# A helical minibinder against an AsnC family regulator

The binder covered a surface of helix and strand on an AsnC family transcriptional regulator from Psychrobacter, where exposed hydrophobic side chains lay among charged ones. All structures and outcomes here were computational predictions, and none came from an assay.

Target sequence: MKTPDLLDNFDKEILRTLQEDNKTSLKLLSEKVCLSIASVQRRIKKMEDSGVISTNTAVVDPIKIGKLITIVVEIHIEKSHSSKMDELKKSFSEPPIQQCYYVTGDADFILILVVSSMEEYSVIRKELFYDNPNIKWFRTMIVMDRVKSTLHQLI

Starting binder, 75 residues: QRRRRRMRRKRRRMEQEIDEVEVAIEKMEEEISDSSDDDDDDDSKYRKELLKELRQLLKILEKDFREFMEAMRQQ

In silico complex, binder last:
Amino acid sequence: MKTPDLLDNFDKEILRTLQEDNKTSLKLLSEKVCLSIASVQRRIKKMEDSGVISTNTAVVDPIKIGKLITIVVEIHIEKSHSSKMDELKKSFSEPPIQQCYYVTGDADFILILVVSSMEEYSVIRKELFYDNPNIKWFRTMIVMDRVKSTLHQLI
Amino acid sequence: QRRRRRMRRKRRRMEQEIDEVEVAIEKMEEEISDSSDDDDDDDSKYRKELLKELRQLLKILEKDFREFMEAMRQQ
């Protein structure tokens, strides 16, 4: 549950700092925002409990683990009942799909996948898209350059 | 007649996908050629690896298309 009016300027500075380096110590945060360590700790916990900080995870560079290929897929759906839409959203919420957006415009969904090879993608493509009767058509776009890819919010 | 329309649409989609990958390969080949004078960096190595994977995808799509066309002839 998100309430933007719960964030003061101290909370915002803590968030900005943690987005740059999530391992920033409570001591350094305390010094930067001029609050006690206990106060910073309570604010962080409150933001975690409320979901302002949604997750604390390591961000992995896919290229350095051999996932060289980022793929964008446009999905166009056959006109159908709303129950088919929910089923599709569920299937697109599972691995190997990294991101799935239900969008306005000509496409219905935009998917992001990161794979190690086109052979891997070919299997995913056939199973999730090509053989799926709910999909009118789909378009594969291979990312030629990851110009910018970040989860940072501008605070 | 309805089946025939569906198969023609599927054929066209497969052809379009092949064409799009061919265009991407040509584009990547141009980018690699333009940057070959400075080919020591990680971006150049990455683009060459990506080009190999694009060519592999094209082979997969062409195989699928040949199999589709053969299945159409058997009917």

Binder helix 1 ran past target Tyr130, Trp137, Arg139 and Met144, while helix 2 lay against target Ile69, Met118 and Ile142. Both approached target Arg125. At each step, a script mutated the best binder so far, the incumbent, and the variant was compared with it.

## Around target Met118 and Tyr130

Step 1 made Leu57Tyr in helix 2, where the leucine had packed against target Met118. The predicted binding call was a large gain. Tyrosine kept that contact and reached target Tyr121, Thr140 and Ile142, so its broad ring probably covered surface that leucine had left open. The variant became the incumbent.

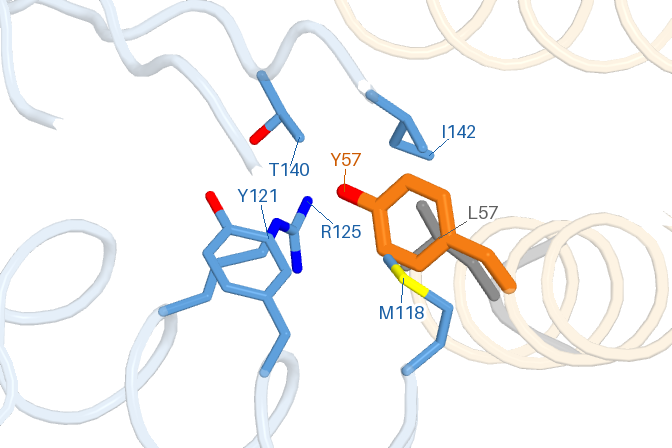
Leu57Tyr near target Met118, Tyr121, Thr140 and Ile142, with the old side chain gray, the new one orange and target residues blue. Each close-up shows one of several predicted models, with close polar atoms joined by dashes; the description keeps to bonds found in a majority of the models.

Step 2 made Glu53Ile, also in helix 2. The glutamate had rested on target Ile69 and Ser117 and hydrogen-bonded to the backbone of target Met118. In silico, the mutation lowered affinity. Isoleucine touched Ile69 and Met118, but its hydrocarbon side chain could not form the hydrogen bond, which likely contributed to the loss. Glu53 stayed.

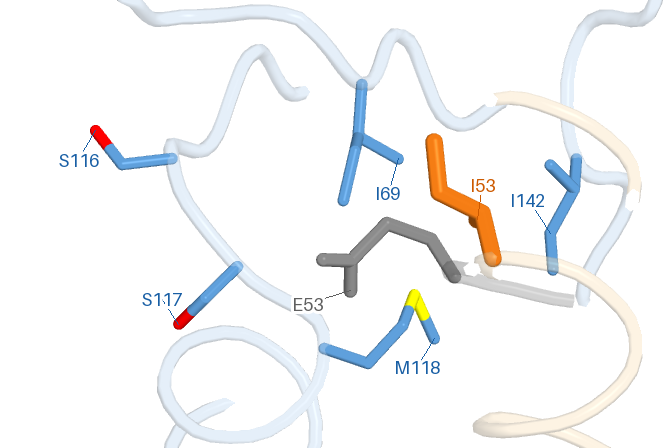
Glu53Ile near target Ile69, Ser117 and Met118.

Step 3 replaced the same glutamate through Glu53Thr. Binding was predicted to weaken greatly. Threonine touched target Ile69, Met118 and Ile142, but lost Ser117 and the backbone hydrogen bond. Although polar, it was probably too short to serve, and it was rejected.

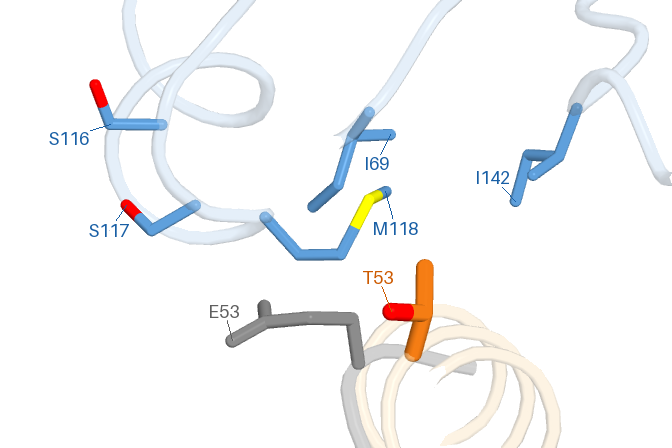
Glu53Thr near target Ile69, Ser117, Met118 and Ile142.

Step 4 made Met14Gln in helix 1, where the methionine had no steady contact in the incumbent. The variant was predicted to bind about as strongly as before. Glutamine settled against target Tyr130, apparently adding little, and Met14 remained.

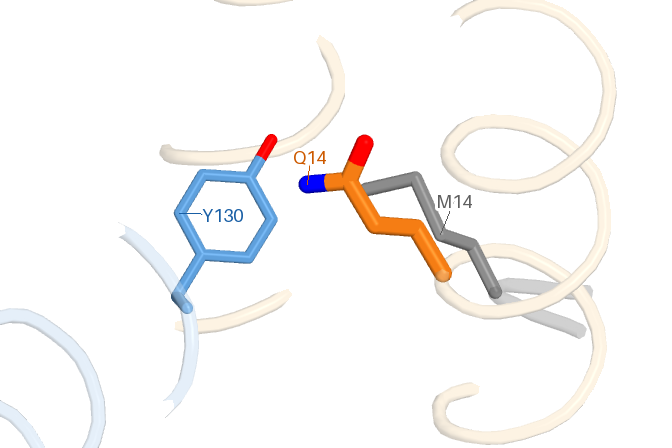
Met14Gln beside target Tyr130.

Step 5 made Glu53Asp, shortening the side chain that bonded to the target's Met118 backbone. The computed verdict was impairment. Aspartate preserved the hydrogen bond and the packing, but binder Ala24, Leu50 and Leu54 lost touch with target Met144. Holding the bond with a shorter side chain may have shifted the binder, suggesting that length mattered as well as polarity. Glu53 was again retained.

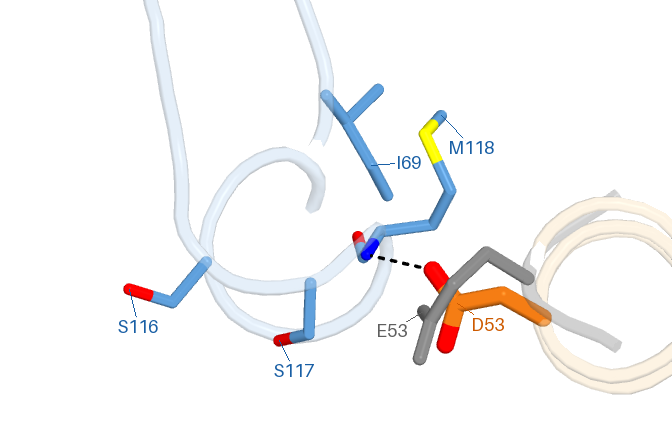
Glu53Asp near target Ile69, Ser117 and Met118.

## Around target Met144 and the neighbouring strand

Step 6 combined Met28Glu, Glu53Thr, Leu54Glu and Tyr57Thr. Binder Met28 had packed on target Met144, Leu54 on target Ile142 and Met144, and Glu53 and Tyr57 around target Met118. The predicted call was a large loss, and the variant was discarded. No reliable bound arrangement emerged. Placing charges against hydrophobic surface and removing the ring were plausible causes, though Glu53Thr had already fared badly alone.

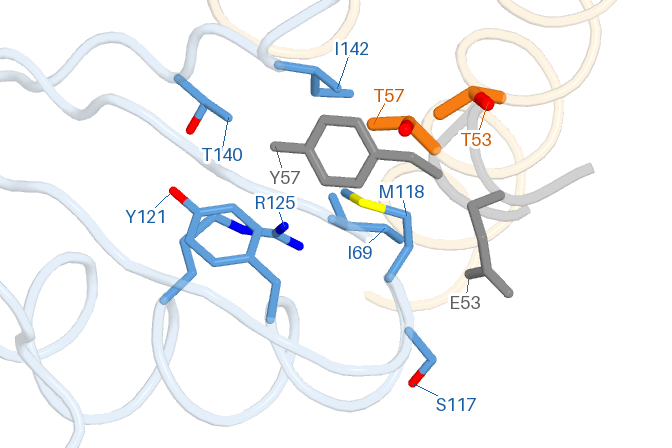
Tyr57Thr and Glu53Thr near target Ile69, Met118, Tyr121 and Ile142.

Step 7 combined Met14Leu, Glu20Lys, Ala24Met and Tyr46Phe. Binder Met14 had lacked a steady partner, Glu20 had formed a salt bridge with target Arg139, and Ala24 had touched target Met144. Tyr46 had packed on target Ile63 and hydrogen-bonded to the target's Leu68 backbone. Modelled affinity fell sharply. Leu14 touched target Tyr130 and Met24 touched Met144, but Lys20 put a positive charge beside Arg139, and Phe46 kept its packing without the hydrogen bond. Either polar change could have been costly, and none of the mutations was kept.

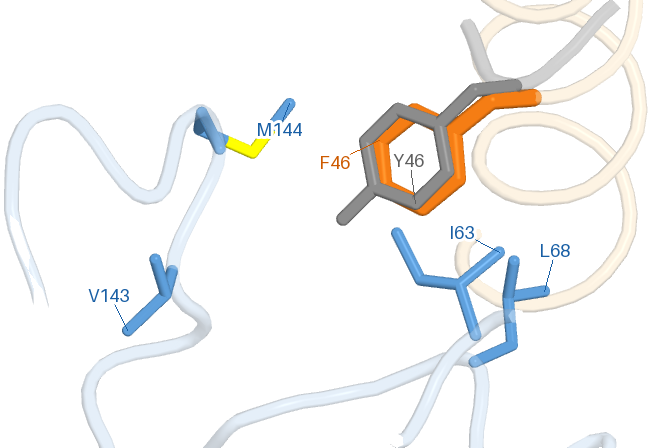
Tyr46Phe near target Ile63, Leu68, Val143 and Met144.

Step 8 made Arg13Gln in helix 1, where the arginine had lain against target Trp137. Binding was predicted to improve. Glutamine packed on target Tyr130 and Phe138 and hydrogen-bonded to the Phe138 backbone, while binder Arg9 gained a salt bridge with target Glu78. The compact amide probably suited the strand's exposed backbone better than arginine had. This variant became the incumbent.

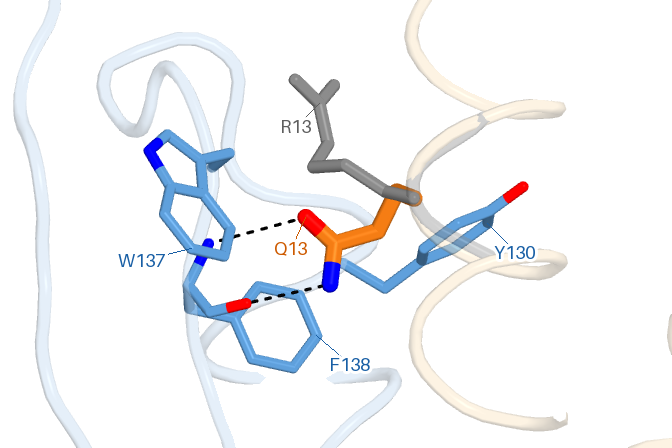
Arg13Gln near target Tyr130, Trp137 and Phe138, with the old binder laid onto the new pose.

Step 9 made Ala24Asp in helix 1, at a position that by then had no steady contact. The variant's expected affinity matched the incumbent's. Aspartate found no partner either, which probably explained the tolerance, and Ala24 stayed.

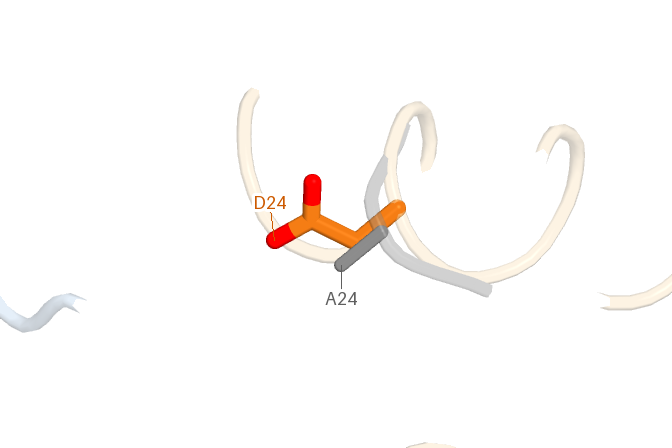
Ala24Asp, with no target residue close enough to be drawn.

Step 10 combined Lys10Arg, Gln16His, Glu49Ala and Ile60Thr. Binder Lys10 had packed on target Tyr130, and Ile60 on target Glu119 and Ser122. Gln16 had only grazed target Trp137 and Arg139, as Glu49 had target Leu68. The predicted verdict was impairment. Arg10 added a hydrogen bond to Tyr130 and His16 packed on Trp137, but Ala49 had no steady contact and Thr60 merely brushed Ser122. Lost packing at position 60 may have outweighed the additions, though it was not tested alone. The incumbent stood.

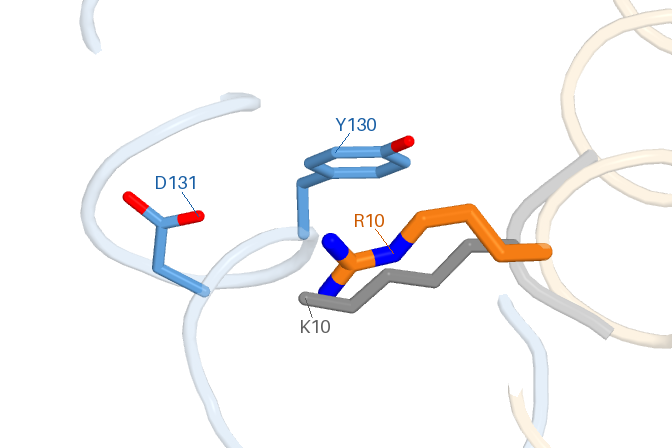
Lys10Arg near target Tyr130 and Asp131.

## Around target Arg125, Trp137 and Phe138

Step 11 made Glu17Asp in helix 1. The glutamate had packed on target Arg125 and Phe138 and formed a salt bridge with Arg125. The computed binding call was a loss. Aspartate hardly reached Arg125, and a new bridge from binder Asp64 to that arginine apparently did not compensate. The charge was unchanged, so shorter reach was the likely cause. Glu17 stayed.

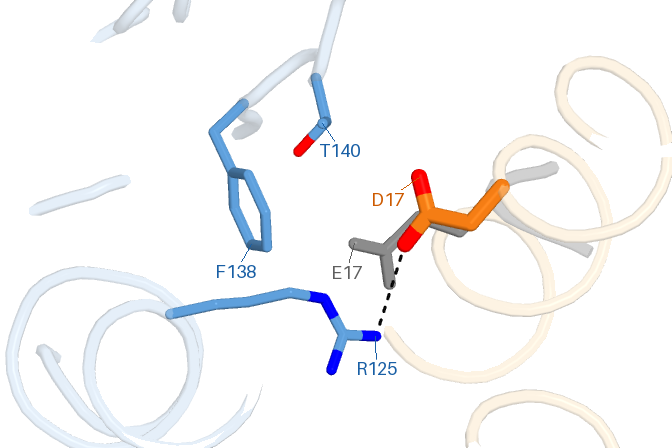
Glu17Asp near target Arg125, Phe138 and Thr140.

Step 12 combined Gln16Phe, Met28Leu, Arg47Tyr and Glu53Gln. Binder Gln16 had skimmed target Trp137 and Arg139, Met28 had packed on target Met144, Arg47 had lacked a steady partner, and Glu53 had bonded to the target's Met118 backbone. In silico, the combination raised affinity. Phe16 packed on Trp137 and Arg139, and both Leu28 and Tyr47 on Met144. Gln53, matching glutamate in length, preserved the hydrogen bond. The new rings plausibly buried more surface, but no single mutation could be credited. All four passed into the new incumbent.

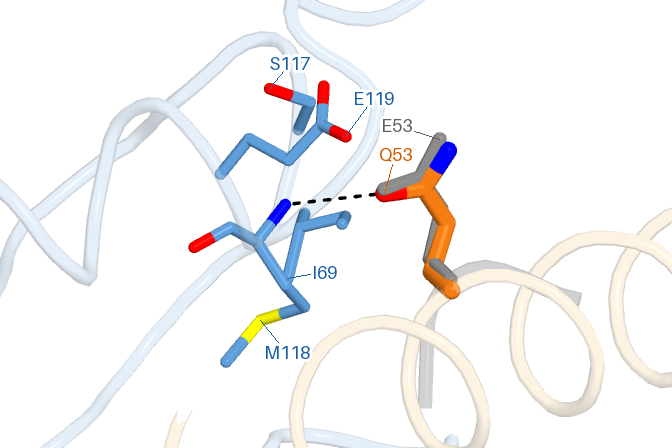
Glu53Gln near target Ile69, Ser117, Met118 and Glu119.

Step 13 made Phe68Val in helix 2, where the ring had only brushed target Tyr130. Binding was predicted to stay about the same. Valine made similarly faint contact, suggesting that the position lay at the margin of the interface. Phe68 remained.

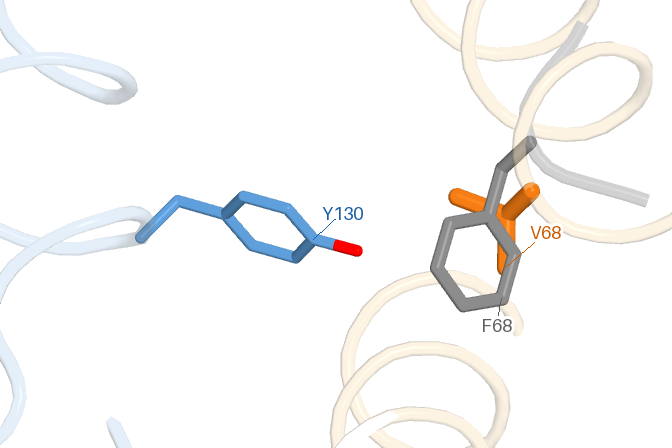
Phe68Val beside target Tyr130.

Step 14 repeated Glu17Asp in the new incumbent, whose glutamate still engaged target Arg125 and Phe138. The variant was predicted to bind less strongly. This time aspartate kept the salt bridge but lost the packing on both residues, and binder Leu61 also left Arg125. Glutamate's extra methylene therefore seemed to matter for packing even when the charges could pair, and Glu17 was retained.

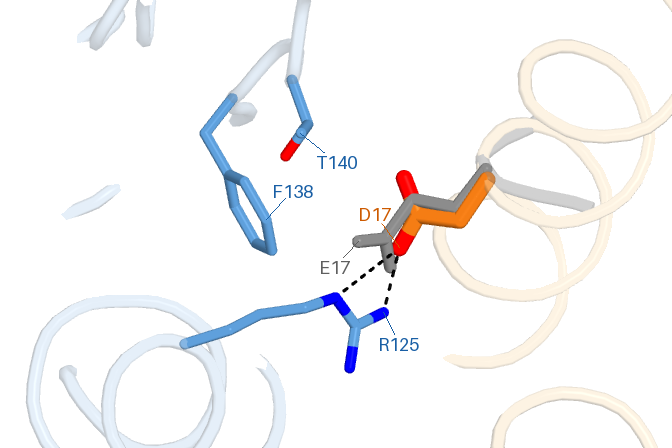
Glu17Asp near target Arg125, Phe138 and Thr140.

Step 15 made Gln13Trp. The glutamine had touched target Tyr130, Trp137 and Phe138 and bonded to the Phe138 backbone. The computed verdict was severe impairment. Tryptophan touched the same aromatic residues without the hydrogen bond, and binder Glu17 and Leu61 lost their packing on target Arg125. Its bulk may have disturbed the surrounding fit, and it was rejected.

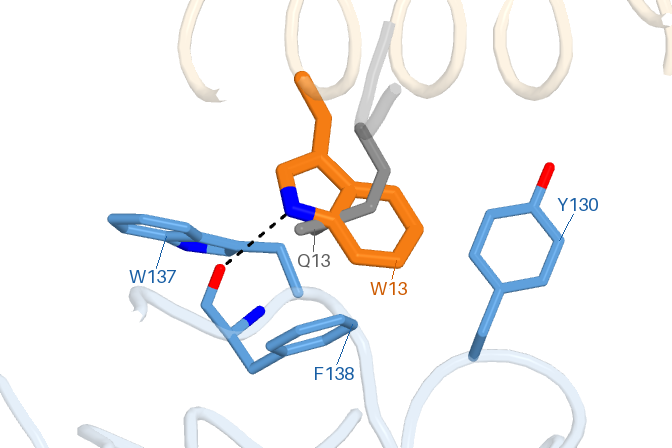
Gln13Trp among target Tyr130, Trp137 and Phe138.

Step 16 combined Lys10Ala, Gln13Arg, Leu61Arg and Phe68Leu. Binder Lys10 had packed on target Tyr130, Gln13 had bonded to the target's Phe138 backbone, Leu61 had packed on target Arg125, and Phe68 had grazed Tyr130. The predicted call was a large loss. Ala10 and Leu68 had no steady contacts, Arg13 touched only target Trp137, and Arg61 brought like charge close to Arg125. Reversing step 8 probably hurt, and repulsion may have added to the cost. The incumbent stood.

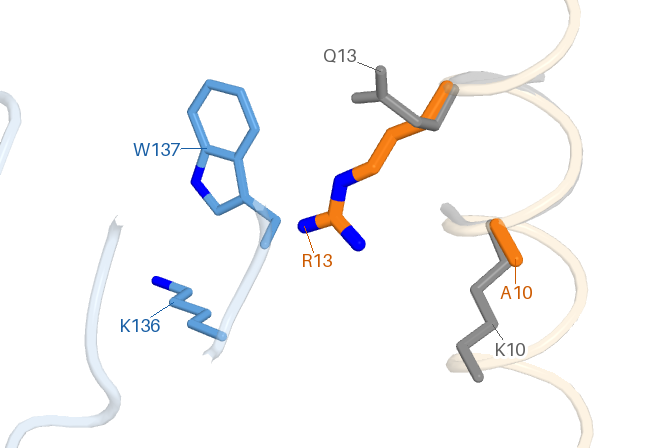
Gln13Arg and Lys10Ala near target Lys136 and Trp137, with the old binder laid onto the new pose.

Step 17 made Arg9Gln in helix 1. The arginine had formed a salt bridge with target Glu78 and packed on target Lys136. Modelled affinity was essentially unaltered. Glutamine hydrogen-bonded to the Lys136 backbone instead, perhaps trading one modest interaction for another, and Arg9 stayed.

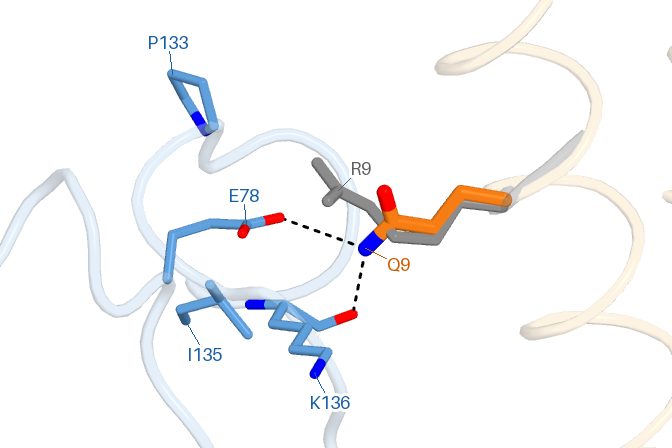
Arg9Gln near target Glu78, Pro133, Ile135 and Lys136.

## The interface as a whole

The best design was the one from step 12, carrying Arg13Gln, Gln16Phe, Met28Leu, Arg47Tyr, Glu53Gln and Leu57Tyr. It was predicted to bind far better than the starting binder, with a confidently modelled interface.

Final binder sequence: QRRRRRMRRKRRQMEFEIDEVEVAIEKLEEEISDSSDDDDDDDSKYYKELLKQLRQYLKILEKDFREFMEAMRQQ

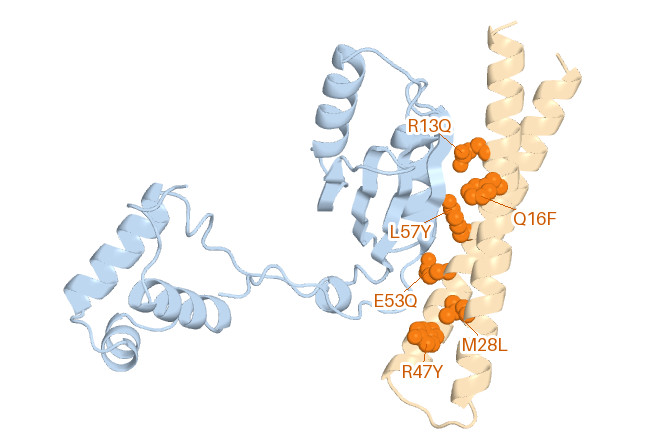
The final complex, with the target pale blue, the binder pale orange and side chains that differ from the start as orange spheres.

The predictions favored tyrosine at binder position 57, against target Met118 and Tyr121, and glutamine at 13, bonded to the target's Phe138 backbone. Position 53 called for glutamate or glutamine, long enough to bond comfortably to the target's Met118 backbone, and position 17 for glutamate against target Arg125. With support only from combined mutations, the predictions also favored rings at 16 and 47, hydrophobic side chains at 28, 54, 60 and 61, Tyr46, and Glu20 opposite target Arg139. Positions 9, 14, 24 and 68 tolerated the single substitutions tried.

The changes to avoid were shorter side chains at 17 or 53, arginine or tryptophan at 13 and, less certainly, positive charge beside the target's arginines or acidic groups against its Ile142 and Met144.